The starting design is a 65-residue helical minibinder that lays its first two helices against a lipoyl-binding domain-containing protein from Sphingomonadaceae.

Target: MSSTEIRVPDGIADEETEIVVANWLVDEGDHVDADDVVCELMVTKVTFEVPAPASGVLQQRASVEDIVAVGDLLGVIVAE

Starting design: SDKARKRIIHAQMRDALFLYRAKGVTPENRELFHSFNDEAQALLKAGRFEEAERAFREFVRKLFQ

Here is the predicted structure of the unmutated complex.
Amino acid sequence: MSSTEIRVPDGIADEETEIVVANWLVDEGDHVDADDVVCELMVTKVTFEVPAPASGVLQQRASVEDIVAVGDLLGVIVAE
Amino acid sequence: SDKARKRIIHAQMRDALFLYRAKGVTPENRELFHSFNDEAQALLKAGRFEEAERAFREFVRKLFQ
Repeated sequence: MSSTEIRVPDGIADEETEIVVANWLVDEGDHVDADDVVCELMVTKVTFEVPAPASGVLQQRASVEDIVAVGDLLGVIVAE
Repeated sequence: SDKARKRIIHAQMRDALFLYRAKGVTPENRELFHSFNDEAQALLKAGRFEEAERAFREFVRKLFQ
């Protein structure tokens, strides 16, 4: 069974700026298609959209309001 | 369309996080934010978009009282 990790992308914030999980657009356990926006991250006043890297079933590993860093795990897409 | 309405509600949920953090991270404000966020997600899933928009306005009103 194949799975693909969703991680905080590089280049959205410098090392001193906090990244906050602002929103999940897809519920835990729901199906997503590749490139669907699943999560929004907030850096100061700017929002970055995080697309699904693959199609499958979403498992959320971070919660709204969590403070995260580049490379942190946001979720997992499990192939159906 | 439902897609446009959902986009508006998700934007309000994102804005709610921003507003709550800008006002101040206190136990009271955190409870207001999460109560709204949970309600908005449930209403969004149920397709009750006008109710979700009203919930956002009530959240803003309570936050800035």

On the binder's first helix, H10 hydrogen bonds to the target's N23 through a backbone contact and rests on L25. Binder R14 forms a salt bridge with target E40 and leans on T47, while binder R21 pairs with target E18. Between them, L17 lies against the target's A22 and E65, and F18 covers its M42 and K45.

The second helix meets a target loop holding V64 and E65. Binder F33 sits on the valine. The glutamate takes a salt bridge from binder R30 and hydrogen bonds from H34 and from Y20, back on the first helix.

Every structure and binding outcome here is computed, and nothing has been measured. Each design applies its edits to the running best, which begins as the starting design.

Can the R30V, H34L variant out-bind the running best?

Prediction: No, it falls far short. These second-helix edits replace a salt bridge and a hydrogen bond to the target's E65 with hydrocarbon side chains that can supply neither. The model finds no convincing way to dock the result, plausibly because the glutamate is left short of polar partners.

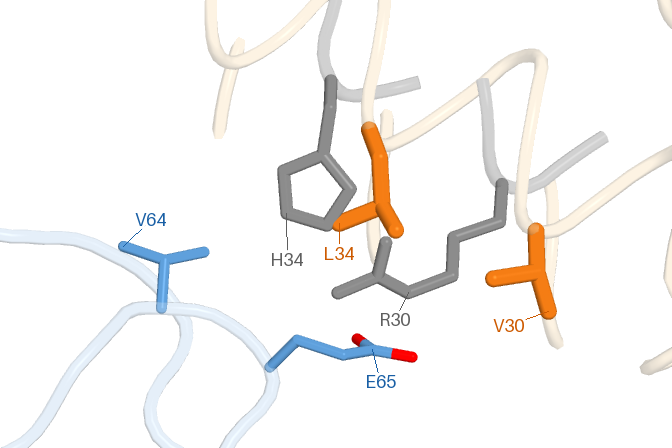
R30V and H34L near target V64 and E65, with old side chains in gray, new ones in orange and target residues in blue. Throughout, dashed lines are the polar contacts of just the one model drawn; the discussion ignores those that don't recur across predictions.

Would R14D with L17K help or hurt the interaction with the target?

Prediction: Hurt, badly. Aspartate puts a negative charge where arginine paired with the target's E40, and lysine brings a charge to the spot where leucine covered target A22. Either could explain why no reliable complex emerges.

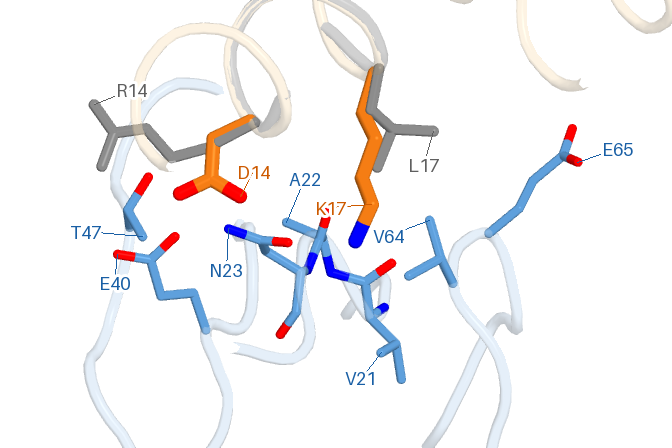
R14D and L17K, overlaid on the earlier pose, near target A22, E40, T47 and E65.

If the running best acquires L17F and F33Q, which way does binding move?

Prediction: Sharply downward, most likely. The binder's placement becomes uncertain. A rigid ring may fit poorly in leucine's space beside target A22, and polar glutamine offers target V64 less hydrophobic cover than phenylalanine does.

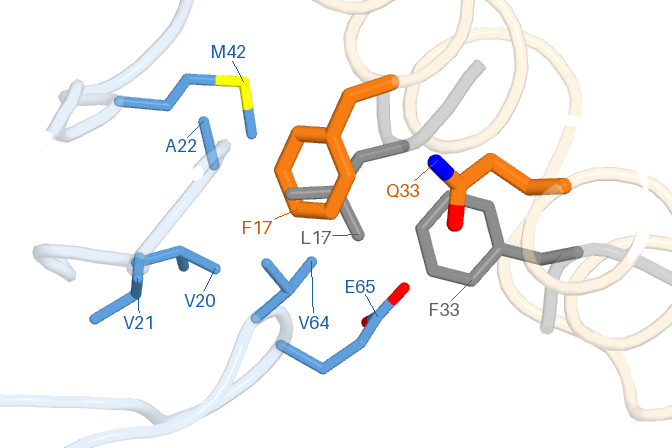
L17F and F33Q with target V20, A22, M42, V64 and E65.

Can the M13N, F18V variant beat the running best?

Prediction: Yes, it can. Position 13 only grazes the target's A22 and N23, whether it holds methionine or asparagine. At 18, the smaller valine keeps the contact with target M42 but no longer reaches K45. The contacts don't explain the gain, and neither edit can take the credit alone. Both carry forward.

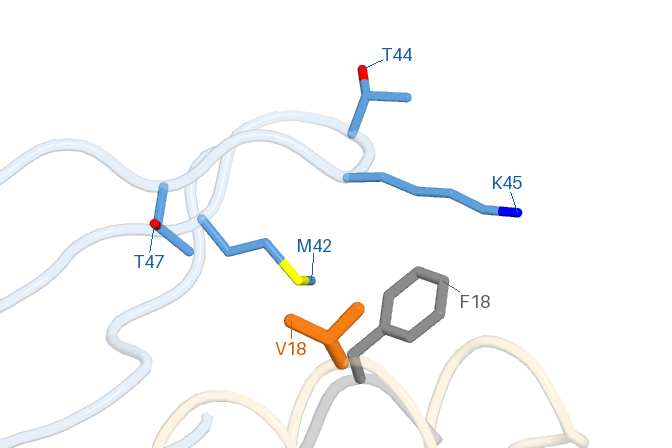
F18V beside target M42, T44, K45 and T47.

Would H10Y with N13L help or hurt?

Prediction: Hurt, by a wide margin. Tyrosine is longer than histidine and may not fit the site by target N23 and L25, while leucine removes a polar group next to N23. With no dependable pose to inspect, the blame could lie with either first-helix edit.

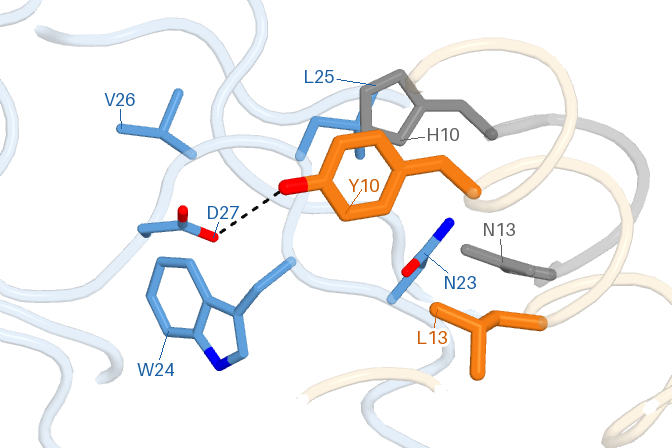
H10Y and N13L near target N23, W24 and L25.

Suppose the running best picks up V18Y. Where does binding go?

Prediction: Upward, most likely. Tyrosine keeps the contact with target M42 and regains the one with K45, probably because a broad ring lies well against long, flexible side chains. Elsewhere, binder H10 adds a hydrogen bond to target N23 and L17 reaches target V20, though R21 loses touch with M42.

Reach may not be the whole story, since the original phenylalanine spanned the same residues. Y18 joins the running best.

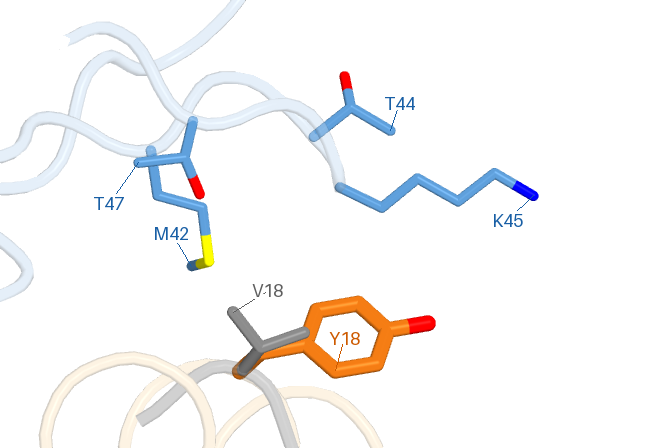
V18Y beside target M42, T44, K45 and T47.

Can the R14M, Y18Q variant outdo the running best?

Prediction: No, it falls well short. Methionine cannot keep arginine's salt bridge to target E40, and glutamine gives up the ring over target M42 and K45. Disturbing these neighboring sites together may be why the model cannot settle on a binding mode.

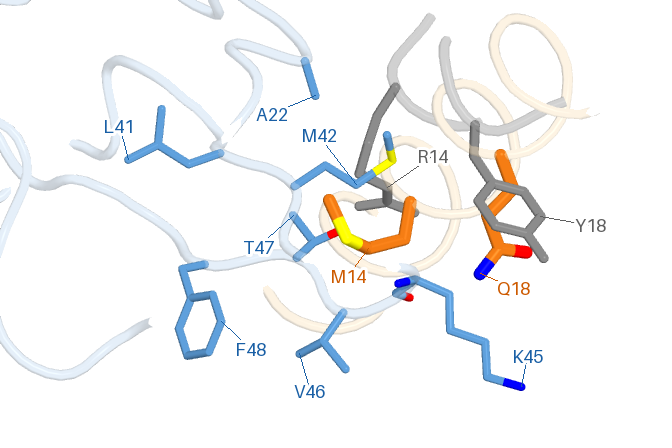
R14M and Y18Q, overlaid on the earlier pose, near target A22, M42, K45 and T47.

Would F33Y with R57E strengthen or weaken the interaction?

Prediction: Strengthen it. Tyrosine sits on target V64 just as phenylalanine did, and binder Q41 gains a hydrogen bond to the backbone of target W24. Position 57, on the third helix, has no lasting contact with the target before or after. The charge reversal might act through the binder's own fold, but the source of the gain is unclear. Both edits stay.

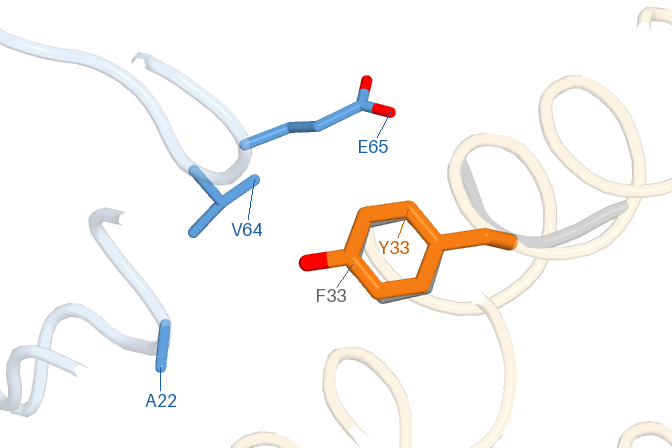
F33Y with target A22, V64 and E65.

If the running best takes on R14V, which direction does binding move?

Prediction: Steeply downward, most likely. Arginine lies along the target's E40 and T47 and pairs its charge with the glutamate. Valine is short and neutral, and the model no longer docks the binder with any assurance. This version of the interface appears to depend on the arginine.

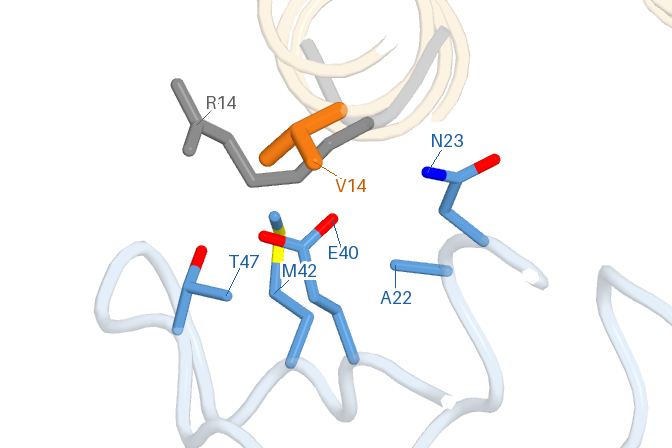
R14V, overlaid on the earlier pose, near target A22, E40, M42 and T47.

Can the R30L, Y33H variant out-bind the running best?

Prediction: No, it trails far behind. Leucine cannot form R30's salt bridge to target E65, and histidine offers target V64 a smaller, more polar ring. Both changes bear on the same target loop, and no trustworthy pose remains to tell their effects apart.

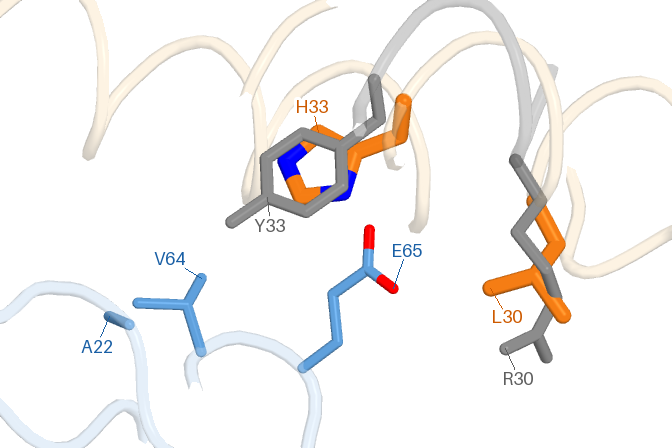
R30L and Y33H near target A22, V64 and E65.

Would R14V with N37F help or hurt the interaction?

Prediction: Help. On the second helix, N37 only brushed target V64, whereas phenylalanine packs against it. V14 gives up the salt bridge but nestles among target A22, E40 and T47. Partners also shift around the target's N23: binder N13 now rests on it and hydrogen bonds to it, while H10's backbone-mediated bond and a bond from binder Q41 disappear.

R14V alone was a large predicted loss on this same background, so N37F is what makes the difference. A likely reading is that extra hydrophobic burial at V64 lets the binder do without the salt bridge. Whether valine is preferable to arginine once F37 is present remains untested. Both edits enter the running best.

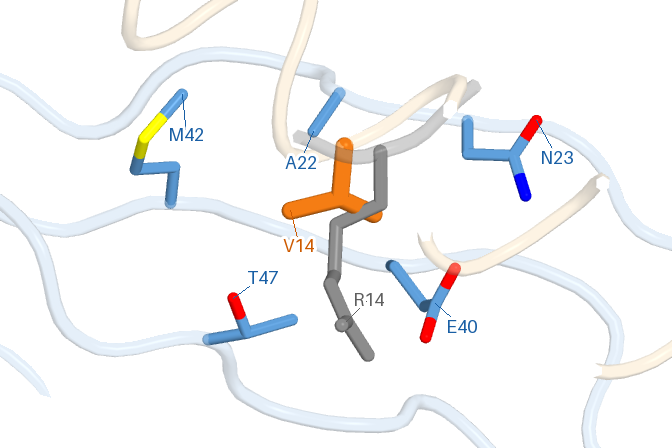
R14V among target A22, N23, E40, M42 and T47.

What happens to binding if the running best acquires L17V and Y20F?

Prediction: It most likely drops a long way. Binder L17 now touches the target's V20, A22, M42 and E65, a span valine may be too short to fill. Phenylalanine lacks the hydroxyl that Y20 offers to E65. The edits look conservative, yet together they leave the complex ill-defined.

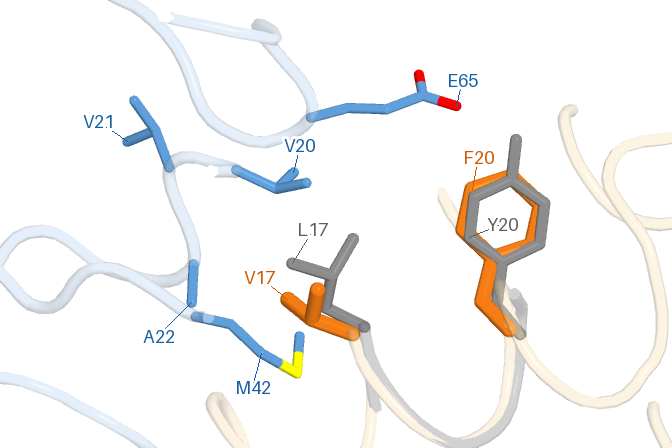
L17V and Y20F, overlaid on the earlier pose, near target V20, A22, M42 and E65.

Can the H10Y, R21I variant beat the running best?

Prediction: No, not by a long way. Isoleucine removes the salt bridge to target E18, and tyrosine replaces the histidine that bonds to target N23. The docking is again unreliable. H10Y has now appeared in poor designs with different companions, which casts suspicion on it without isolating it.

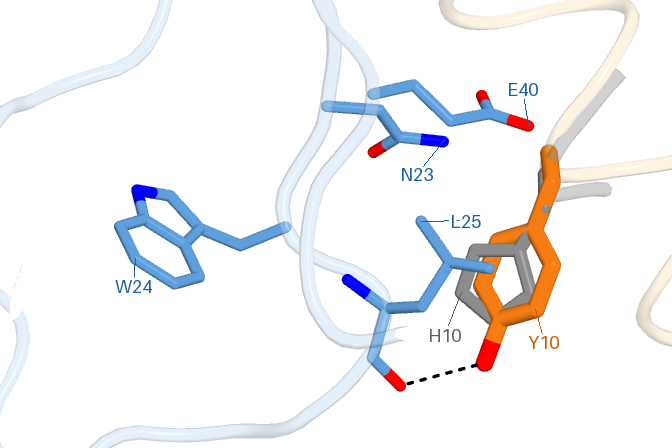
H10Y beside target N23, W24, L25 and E40.

Would V14Y with Y33F help or hurt?

Prediction: Hurt, severely. The model fails to place this binder convincingly. Phenylalanine at 33 served earlier designs against target V64, so V14Y is the likelier cause. Its bulky ring may not fit where valine sits among target A22, E40 and T47.

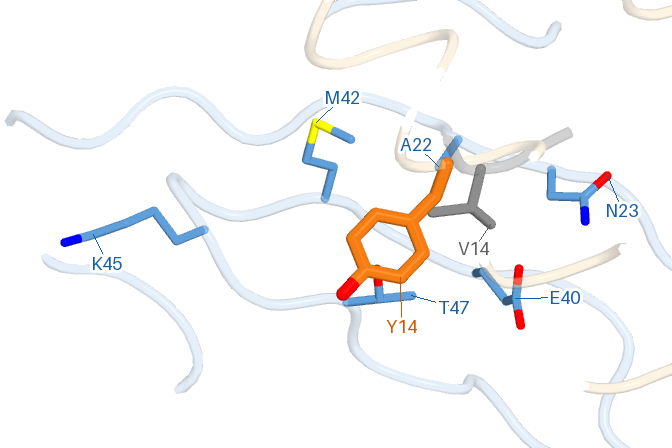
V14Y near target A22, E40, M42 and T47.

Give the running best V14T and L17H, and which way does binding move?

Prediction: Far downward, most likely. Threonine keeps valine's shape but adds a hydroxyl, and histidine puts a polar ring where leucine meets target V20, A22 and M42. Burying polar groups without partners is costly, which could be why no clear pose survives.

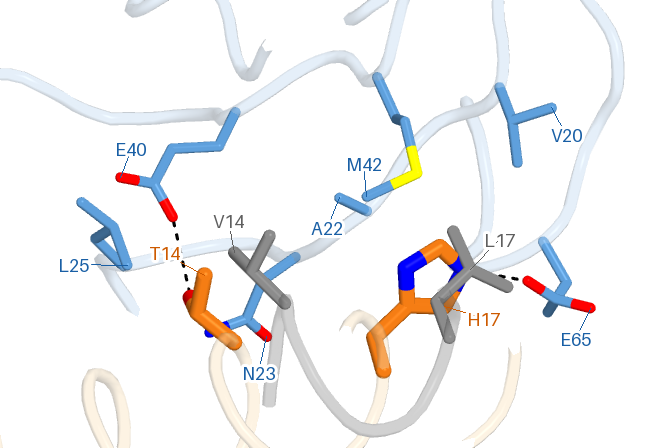
V14T and L17H with target V20, A22, E40 and M42.

Can the V14I, L17N variant outdo the running best?

Prediction: No, it falls far short. Isoleucine adds just one carbon to the side chain beside target A22, while asparagine sets an amide against the greasy V20, A22 and M42 patch. L17N is the more natural suspect for the uncertain docking, though the pairing cannot prove it.

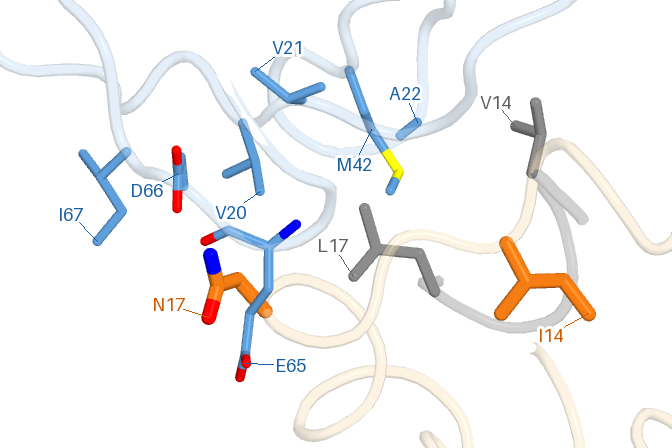
V14I and L17N, overlaid on the earlier pose, near target V20, A22, M42 and E65.

Would H10W with R21H help or hurt the interaction?

Prediction: Hurt, heavily. Tryptophan may crowd histidine's site at target N23 and L25. At 21, histidine is shorter than arginine and mostly uncharged, a poor substitute in the salt bridge to target E18. The model offers no credible complex.

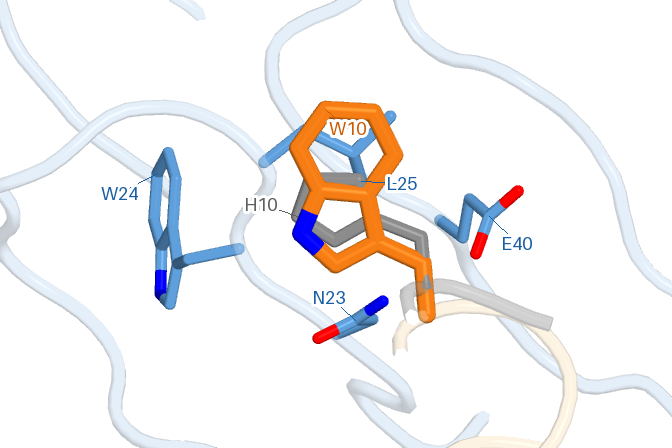
H10W beside target N23, W24, L25 and E40.

If the running best acquires H34R, where does binding head?

Prediction: Downward, most likely. Histidine lies against target E65 and hydrogen bonds to it. Arginine instead forms a salt bridge with E65 and bonds to the backbone of V64, which sounds attractive. But packing is lost elsewhere: binder N13 against target N23, Y20 against E65 and Y33 against V64. The longer side chain seems to buy its polar contacts at the expense of a close overall fit.

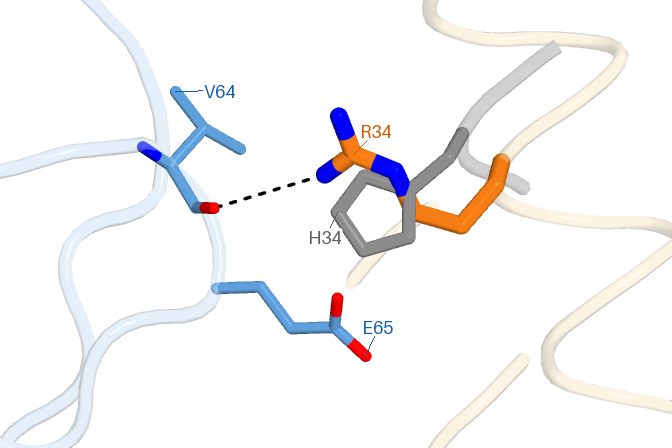
H34R with target V64 and E65.

Can the V14K, Y20K variant out-bind the running best?

Prediction: No, it ends up far behind. Lysines near the target's E40 and E65 might seem complementary, yet the binder finds no well-supported position. Losing valine's compact packing, along with tyrosine's ring and hydrogen bond at E65, probably costs more than the flexible charges repay.

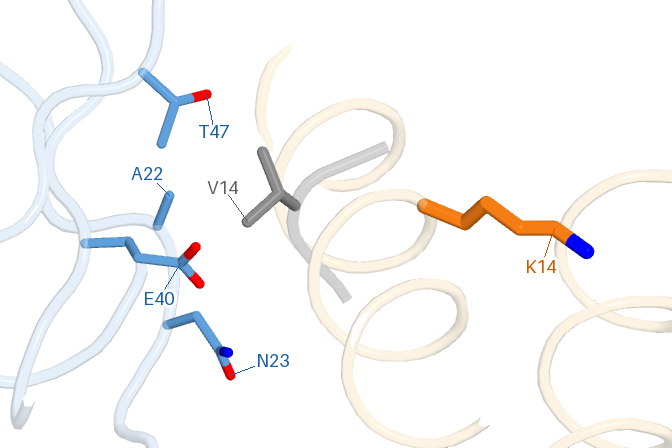
V14K, overlaid on the earlier pose, near target A22, N23, E40 and T47.

The best design overall is the one that gained R14V and N37F. It also carries M13N, F18Y (by way of valine), F33Y and R57E. It is predicted to bind far better than the starting design, and its interface is modelled with confidence.

Final design: SDKARKRIIHAQNVDALYLYRAKGVTPENRELYHSFFDEAQALLKAGRFEEAERAFEEFVRKLFQ

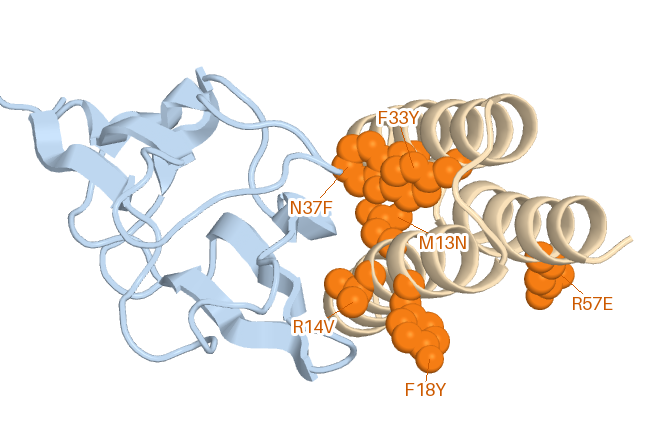
The final complex, with the target in pale blue, the binder in pale orange and side chains that differ from the start as orange spheres.

So what does this target want? The predictions favor hydrophobic cover for its V20, A22 and M42, with leucine at binder position 17 and tyrosine at 18, which also reaches target K45. They favor aromatic rings at 33 and 37 against target V64. Position 14 can hold an arginine paired with target E40, or a compact valine provided F37 is present.

Around that packing, the predictions favor well-placed polar partners. Binder Y20, R30 and H34 attend to target E65, R21 pairs with E18, and H10 and N13 hydrogen bond to N23. In the final model, binder Q41 also bonds to the backbone of target W24, and the binder's own K45 forms a salt bridge with target D27, though neither position was edited.

The predictions argue against replacing L17, putting larger rings at 10, placing bulky or polar residues at 14 in place of valine, and stripping the partners from target E65 or E18. Most of those warnings come from paired edits, so the blame on any one residue is tentative. The single edit H34R adds a more direct caution: in these models, an extra salt bridge can still leave binding weaker when the surrounding packing loosens.